# A nanobody against a Bacillota helix-turn-helix protein

The site on this helix-turn-helix protein from Bacillota posed a problem of mixed chemistry. Its helices and loops placed nonpolar side chains among acidic and basic ones, so a binder had to cover hydrocarbon surface without stranding polar groups that would otherwise be solvated.

Target sequence: MVLFAQRLKEIRVSQKITQKAVAEFLNIKETSYQHYEYGKREPNYETLFKLCHYFNVSADYLLGLSDDPIIHRKEDTHEQ

Starting nanobody: EVQLVESGGGLVQAGGSLRLSCVASGIIPVDAQLAWYRQPPGNERDWVATIQLGSTLYADSVKGRFTVSRDNAKNTLYLQMNSLEPEDTATYYCWDNDLRIWGQGTLVTVSS

Modelled complex:
Amino acid sequence: MVLFAQRLKEIRVSQKITQKAVAEFLNIKETSYQHYEYGKREPNYETLFKLCHYFNVSADYLLGLSDDPIIHRKEDTHEQ
Amino acid sequence: EVQLVESGGGLVQAGGSLRLSCVASGIIPVDAQLAWYRQPPGNERDWVATIQLGSTLYADSVKGRFTVSRDNAKNTLYLQMNSLEPEDTATYYCWDNDLRIWGQGTLVTVSS
């Protein structure tokens, strides 16, 4: 999960949020959160869901399936 | 209804700069997630940059060259494009992720 760890850290830093704050939101120890950013721990489904909502980013972006961090919906048109 | 109108596109030589504007016809909340996308000729619309509450994120292809910013008093989203390359040629669109609306687009052509 190298891309997940890199993207998670980039998003957190861009939003100026501390690792401690994210750990508190997830109700885990700060060291446990740090392991996500170091690539030593992979999130389960619930943790991934919480991170996407906390940071307002798409799961596809965090998982490396897309380069677009915006959460889109089916009704969002590609053309005007 | 709110509309987004992009402007500032045009023809520019490689290495040049342009500043795009996206003006909203109504008030956009200060916490709105706003983005720039671009659609190269004959290709899909690609994400370029996002801004929300001063937090910015950029596609790898534009990092260090493009800067997204917002002027809340003017209801305007900006994209400063420096060191332009022919590969930056595209129609540029602004996107409001809270209202889920696109602008009409502004064409940027970068000649070699």

Residues are numbered sequentially along each chain, without an antibody numbering scheme. All structures and effects on binding described here were computed, not measured. Each variant was made from, and compared with, the best design up to that point, called the working design.

## A35G

A35G reduced predicted binding sharply. The binder's Ala35, in CDR1, had only grazed target Ile70, yet with glycine no reliable complex was modelled. So small a contact does not explain the loss; added backbone flexibility may have unsettled the binder.

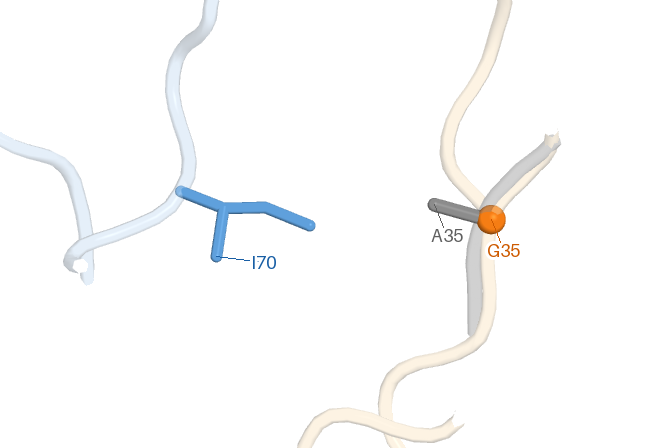
A35G beside target Ile70, with the old side chain in gray, the new in orange and target residues in blue. Here and below, any dashes link polar atoms that lie close in one sampled model; the discussion ignores those that don't recur across predictions.

## L57G

The L57G variant scored far below the working design. Leu57, in the binder's CDR2, had rested against target Glu10, Tyr61 and Pro69. Glycine gave no dependable binding geometry, suggesting that the leucine supplied essential nonpolar bulk.

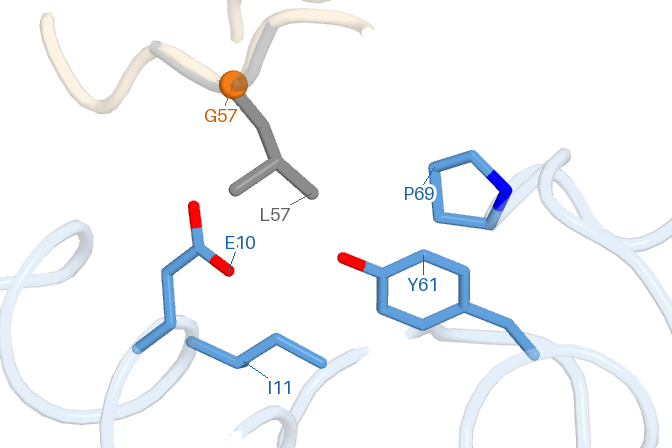
L57G, superimposed on the earlier design's pose, with target Glu10, Ile11, Tyr61 and Pro69.

## S55P

With S55P, computed binding went down steeply. The binder's Ser55, in CDR2, had hydrogen-bonded to the backbone of target Ser14 and lain against Gln15. The proline variant could not be placed with confidence, perhaps because its ring restricted the loop's conformation.

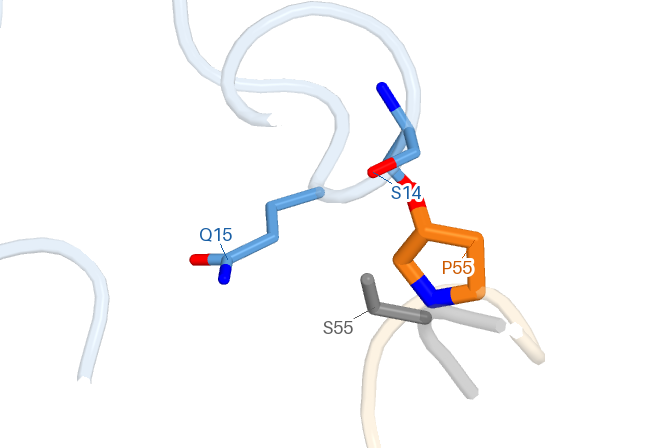
S55P with target Ser14 and Gln15.

## S55A

S55A improved predicted binding and was carried forward. Alanine gave up the hydrogen bond to target Ser14 but still met Gln15, while contact with target Ile70 passed from the binder's Gln33 to its Tyr37. The hydroxyl was apparently dispensable, so proline's penalty more likely arose from its ring.

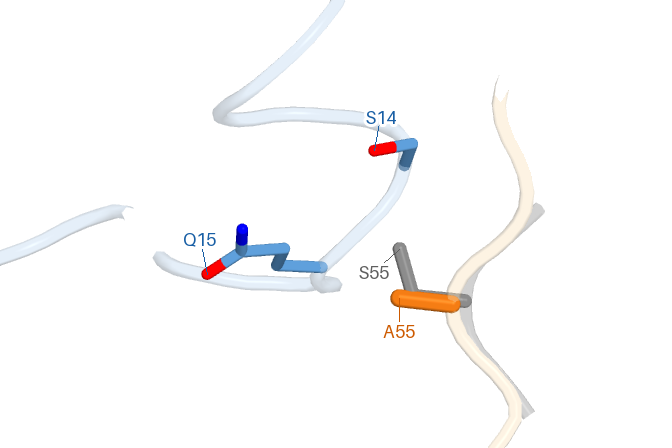
S55A with target Ser14 and Gln15.

## G54E

Predicted binding was essentially unchanged by G54E. Gly54, in CDR2, had no consistent contact with the target, whereas glutamate formed a salt bridge with target Lys16. Such pairs often barely repay the cost of shedding water, which may have applied here. Glycine was retained.

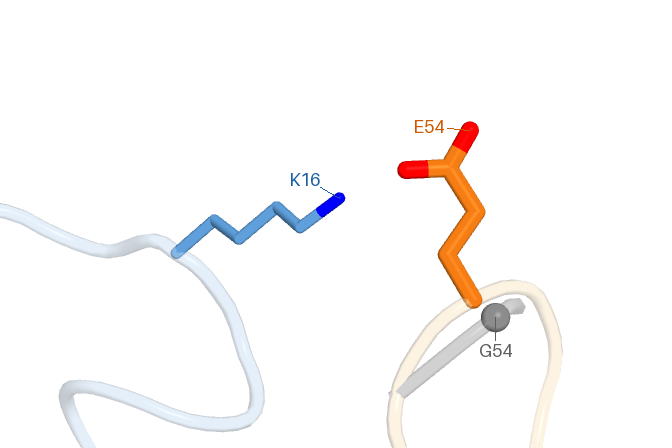
G54E with target Lys16.

## N97D

N97D was predicted to diminish binding. In the working design, Asn97 of CDR3 touched target Ile70 and hydrogen-bonded to the Ile71 backbone. Aspartate only brushed these residues and Asn56, and the binder's Gln52 lost its hydrogen bond to target Asn56. The site probably favored a neutral amide, which can donate hydrogen bonds as a carboxylate cannot.

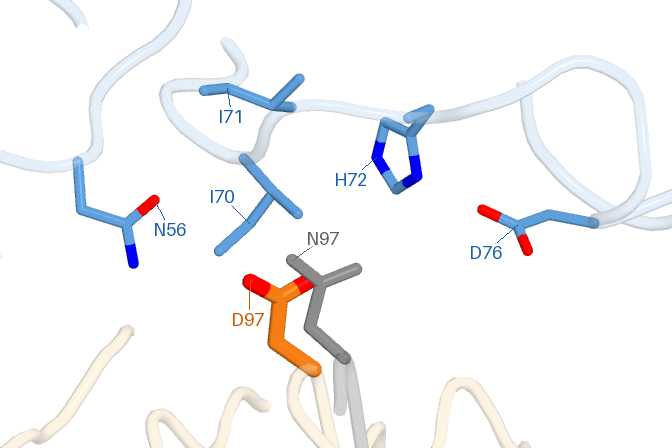
N97D with target Asn56, Ile70, Ile71, His72 and Asp76.

## T50L

The T50L variant was expected to be a stronger binder and became the working design. Thr50, in CDR2, had by then scarcely reached target Pro69 and Ile70, whereas leucine settled against both. Its longer, wholly nonpolar side chain presumably filled the space over this hydrophobic pair.

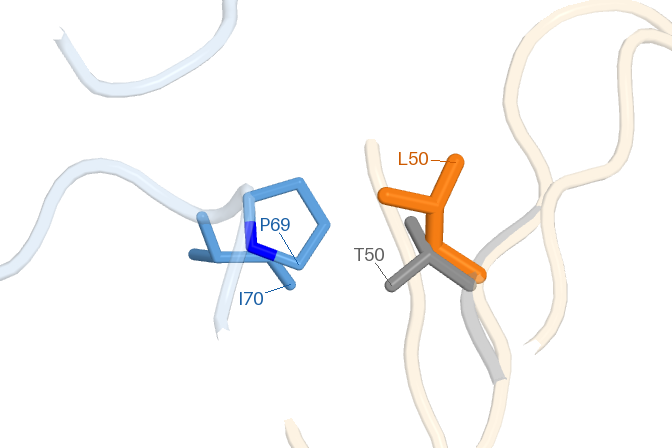
T50L with target Pro69 and Ile70.

## R100G

Computed binding went up with R100G, which was also adopted. Arg100, in CDR3, had formed a salt bridge with target Asp76 and a hydrogen bond to the Ile71 backbone, but it also pressed against the like-charged Arg73. Glycine made only glancing contact with Lys74 and Asp76.

Elsewhere, the binder's Asp98 gained a backbone hydrogen bond to target Lys74, and framework Trp102 came to lie against Asp76 and hydrogen-bond to it. Binder Gln33 lost a hydrogen bond to the target's Asn56 backbone. Relief of repulsion and a closer fit of the neighbors may together have outweighed the lost interactions.

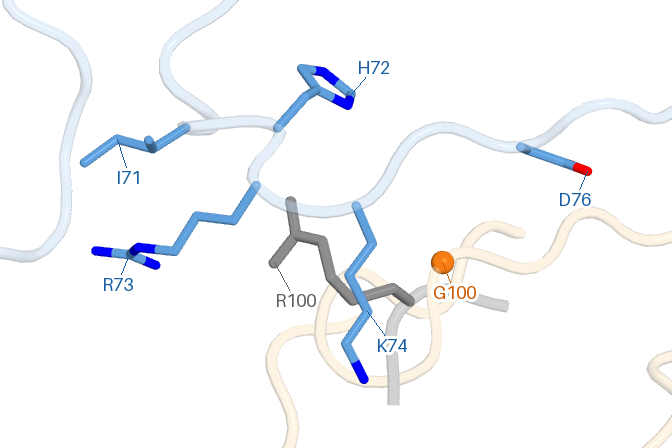
R100G with target Ile71, His72, Arg73, Lys74 and Asp76.

## L99N

L99N made no appreciable difference to predicted binding, so leucine stayed. Both side chains at this CDR3 position merely skimmed target Lys74, probably too lightly for their polarity to matter.

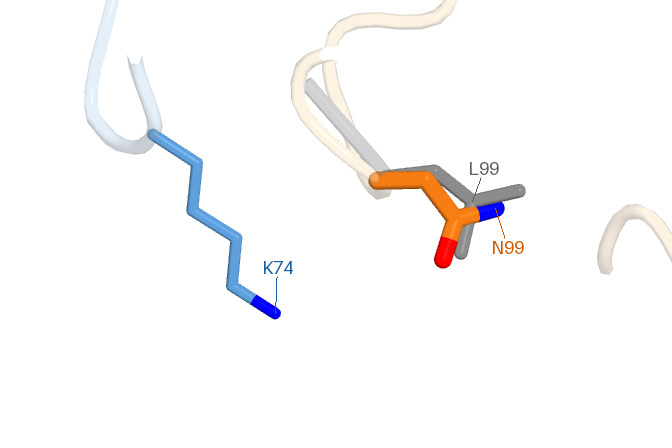
L99N with target Lys74.

## L57F

For L57F, predicted binding was greatly reduced. The binder's Leu57 now contacted target Ile11 as well as Glu10, Tyr61 and Pro69. Phenylalanine exchanged Glu10 for Ser14, and the salt bridge from framework Lys63 to target Glu10 disappeared. Binder Leu50 also left target Pro69, and Ala55 left Gln15, as though the ring had wedged the surfaces apart.

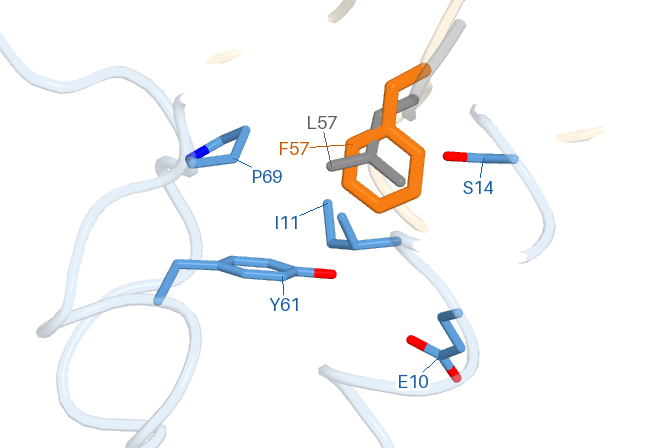
L57F with target Glu10, Ile11, Ser14, Tyr61 and Pro69.

## L57M

The L57M variant scored below the working design. Methionine preserved the contacts with target Ile11, Tyr61 and Pro69 but missed Glu10. Hydrophobicity alone seemed insufficient: a flexible, unbranched chain probably fitted less well than leucine's fork.

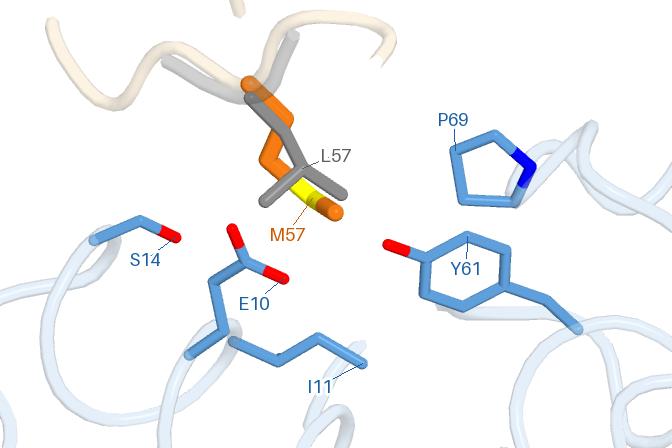
L57M with target Glu10, Ile11, Ser14, Tyr61 and Pro69.

## L50Y

L50Y lowered computed binding. Tyrosine covered target Pro69 and Ile70 as leucine had, and binder Tyr37 gained contact with target His72. However, target Asp76 lost both its contact with binder Trp95 and its hydrogen bond to Trp102. Position 50 seemed to reward more bulk than threonine offered, but an aromatic ring may have shifted the interface.

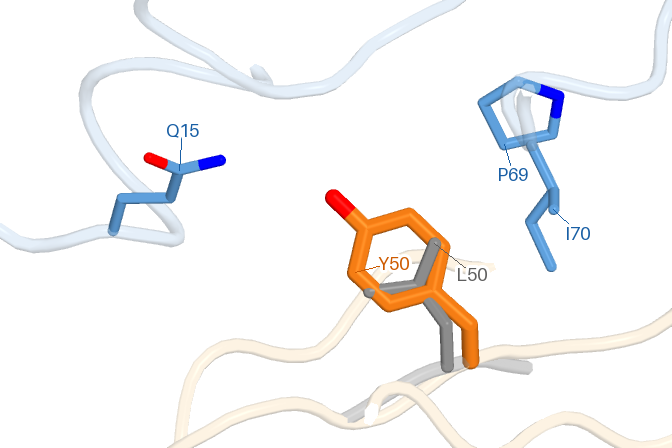
L50Y with target Gln15, Pro69 and Ile70.

## Y58F

The Y58F variant scored about level with the working design and was not kept. Tyr58, in CDR2, had been marginally in touch with target Glu10, and phenylalanine made no lasting contact. The hydroxyl appeared to contribute little.

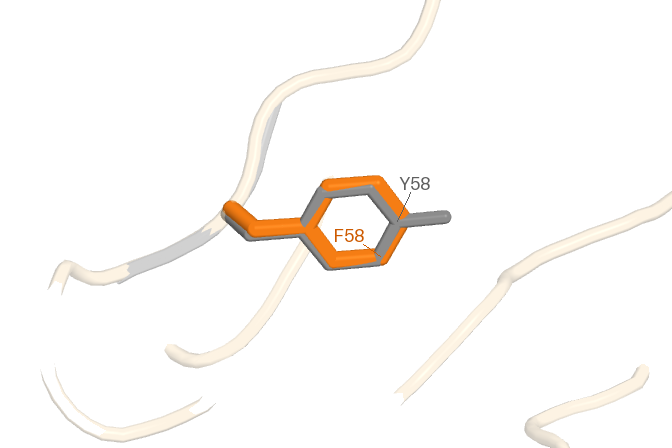
Y58F, with no target residue near enough to be drawn.

## D98E

With D98E, predicted binding held steady, and aspartate remained. Glutamate kept both the negative charge and the hydrogen bond to target Lys74. That bond used the binder's CDR3 backbone, which may explain why side-chain length mattered little.

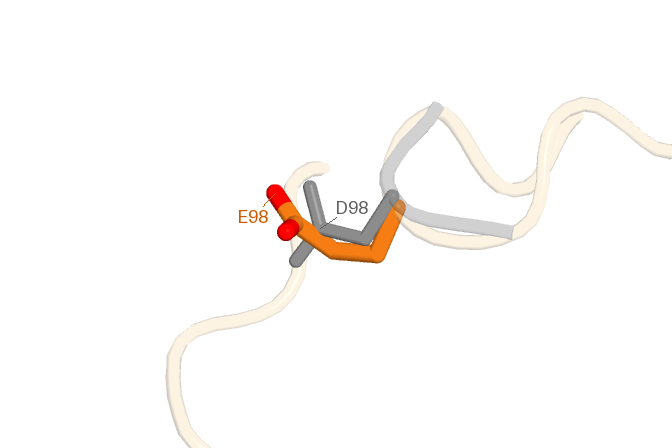
D98E, with no target residue within drawing range.

## D98R

D98R was predicted to diminish binding severely. Arginine lost the backbone hydrogen bond to target Lys74 and found no stable replacement. Binder Leu57 separated from target Ile11, while Asp76 lost its contact with Trp95 and its hydrogen bond to Trp102. Since either acid was tolerated, positive charge near the target's Arg73 and Lys74 was a plausible cause.

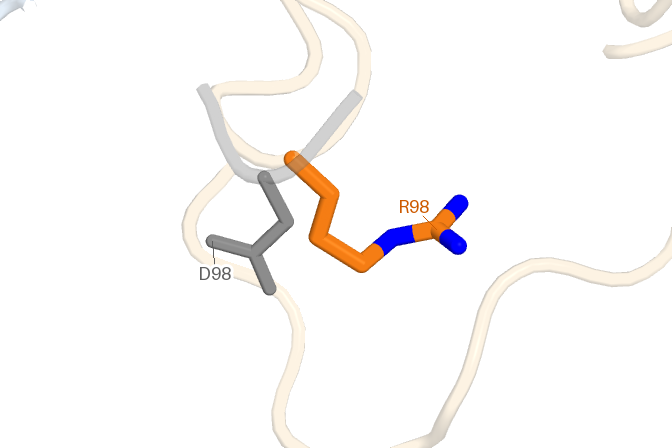
D98R, shown without target residues because none lies close enough.

## W95T

The W95T variant was expected to be a much weaker binder. Trp95, in CDR3, had lain against target His72 and Asp76, and threonine maintained neither contact. The hydrogen bonds from binder Asn97 to Ile71 and from Asp98 to Lys74 vanished, as did Leu57's contact with Ile11, although Gln33 regained its bond to the target's Asn56 backbone. The broad indole probably helped hold CDR3 against the target loop.

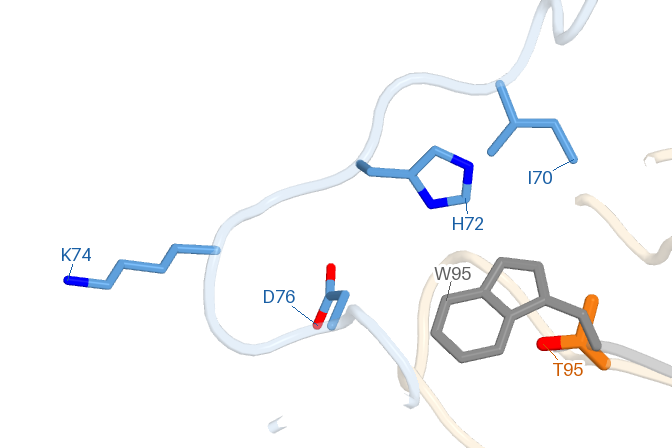
W95T with target Ile70, His72, Lys74 and Asp76.

## I101L

I101L left computed binding about the same and was not adopted. The faint contact between Ile101 of CDR3 and target Asp76 disappeared, along with binder Trp95's contact with that aspartate. Neither seemed critical on its own.

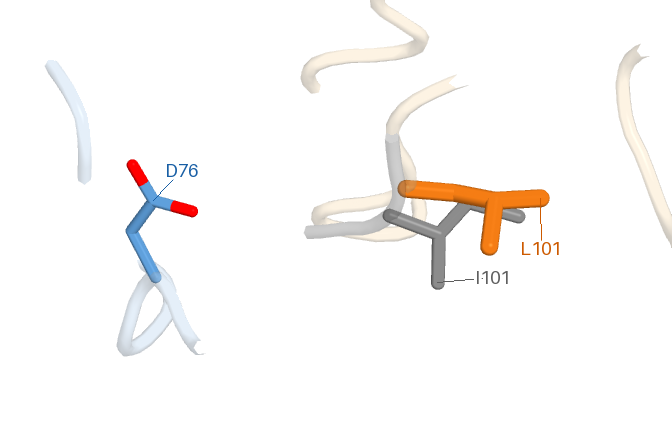
I101L with target Asp76.

## L57Y

Predicted binding fell heavily with L57Y. Tyrosine kept target Ile11, reached Ser14 and hydrogen-bonded to Gln15, but abandoned Glu10, Tyr61 and Pro69. Binder Trp102 also lost a hydrogen bond to target Asp76. Like phenylalanine, this ring seemed too large for leucine's niche, and the new polar contact did not compensate.

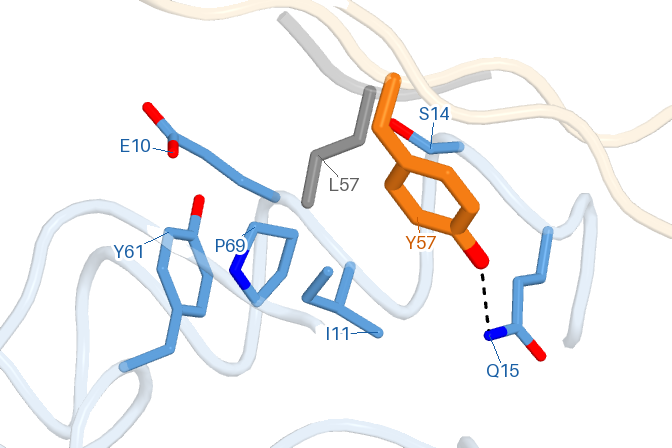
L57Y with target Glu10, Ile11, Ser14, Gln15, Tyr61 and Pro69.

## The final design

The best design combined T50L/S55A/R100G. It had a confidently modelled interface and scored far above the starting nanobody in predicted binding.

Final sequence: EVQLVESGGGLVQAGGSLRLSCVASGIIPVDAQLAWYRQPPGNERDWVALIQLGATLYADSVKGRFTVSRDNAKNTLYLQMNSLEPEDTATYYCWDNDLGIWGQGTLVTVSS

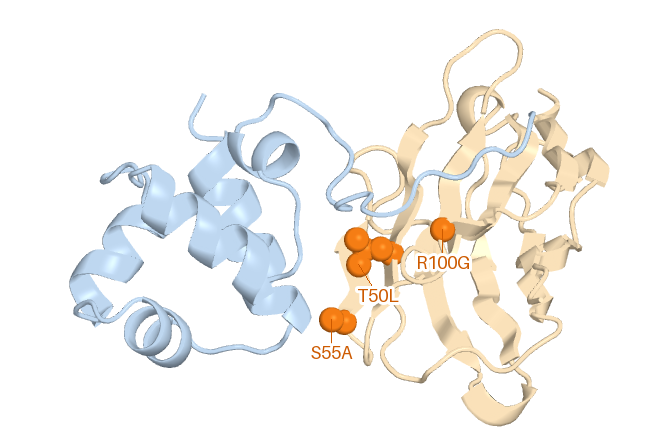
The final complex, with the target in pale blue, the binder in pale orange and side chains that differ from the start as orange spheres.

## What the target wants from a binder

The predictions favored closely fitted aliphatic side chains in CDR2: leucine at 57 against target Glu10, Ile11, Tyr61 and Pro69, leucine at 50 over Pro69 and Ile70, and alanine at 55 beside Gln15. Along the target's loop from Ile70 to Asp76, they favored tryptophan at binder position 95, a neutral amide at 97, an acid at 98 and glycine over arginine at 100.

Other binder residues supported the modelled interface but were never varied. Tyr37 hydrogen-bonded to target Asp68 and His72, Trp47 lay against Asp68 and Pro69, Gln52 bonded to Asn56, and Trp102 engaged Asp76. Lys63 paired with target Glu10, although the binder's Asp60 placed a like charge nearby. Positions 54, 58, 99 and 101 were indifferent to the substitutions tried.

The predictions argued against glycine at 35 or 57, proline at 55, aromatic rings at 50 or 57, methionine at 57, threonine at 95, aspartate at 97 and arginine near the target's Arg73 and Lys74. Overall, they favored good fit and compatible neighboring charges over the simple addition of hydrogen bonds or salt bridges.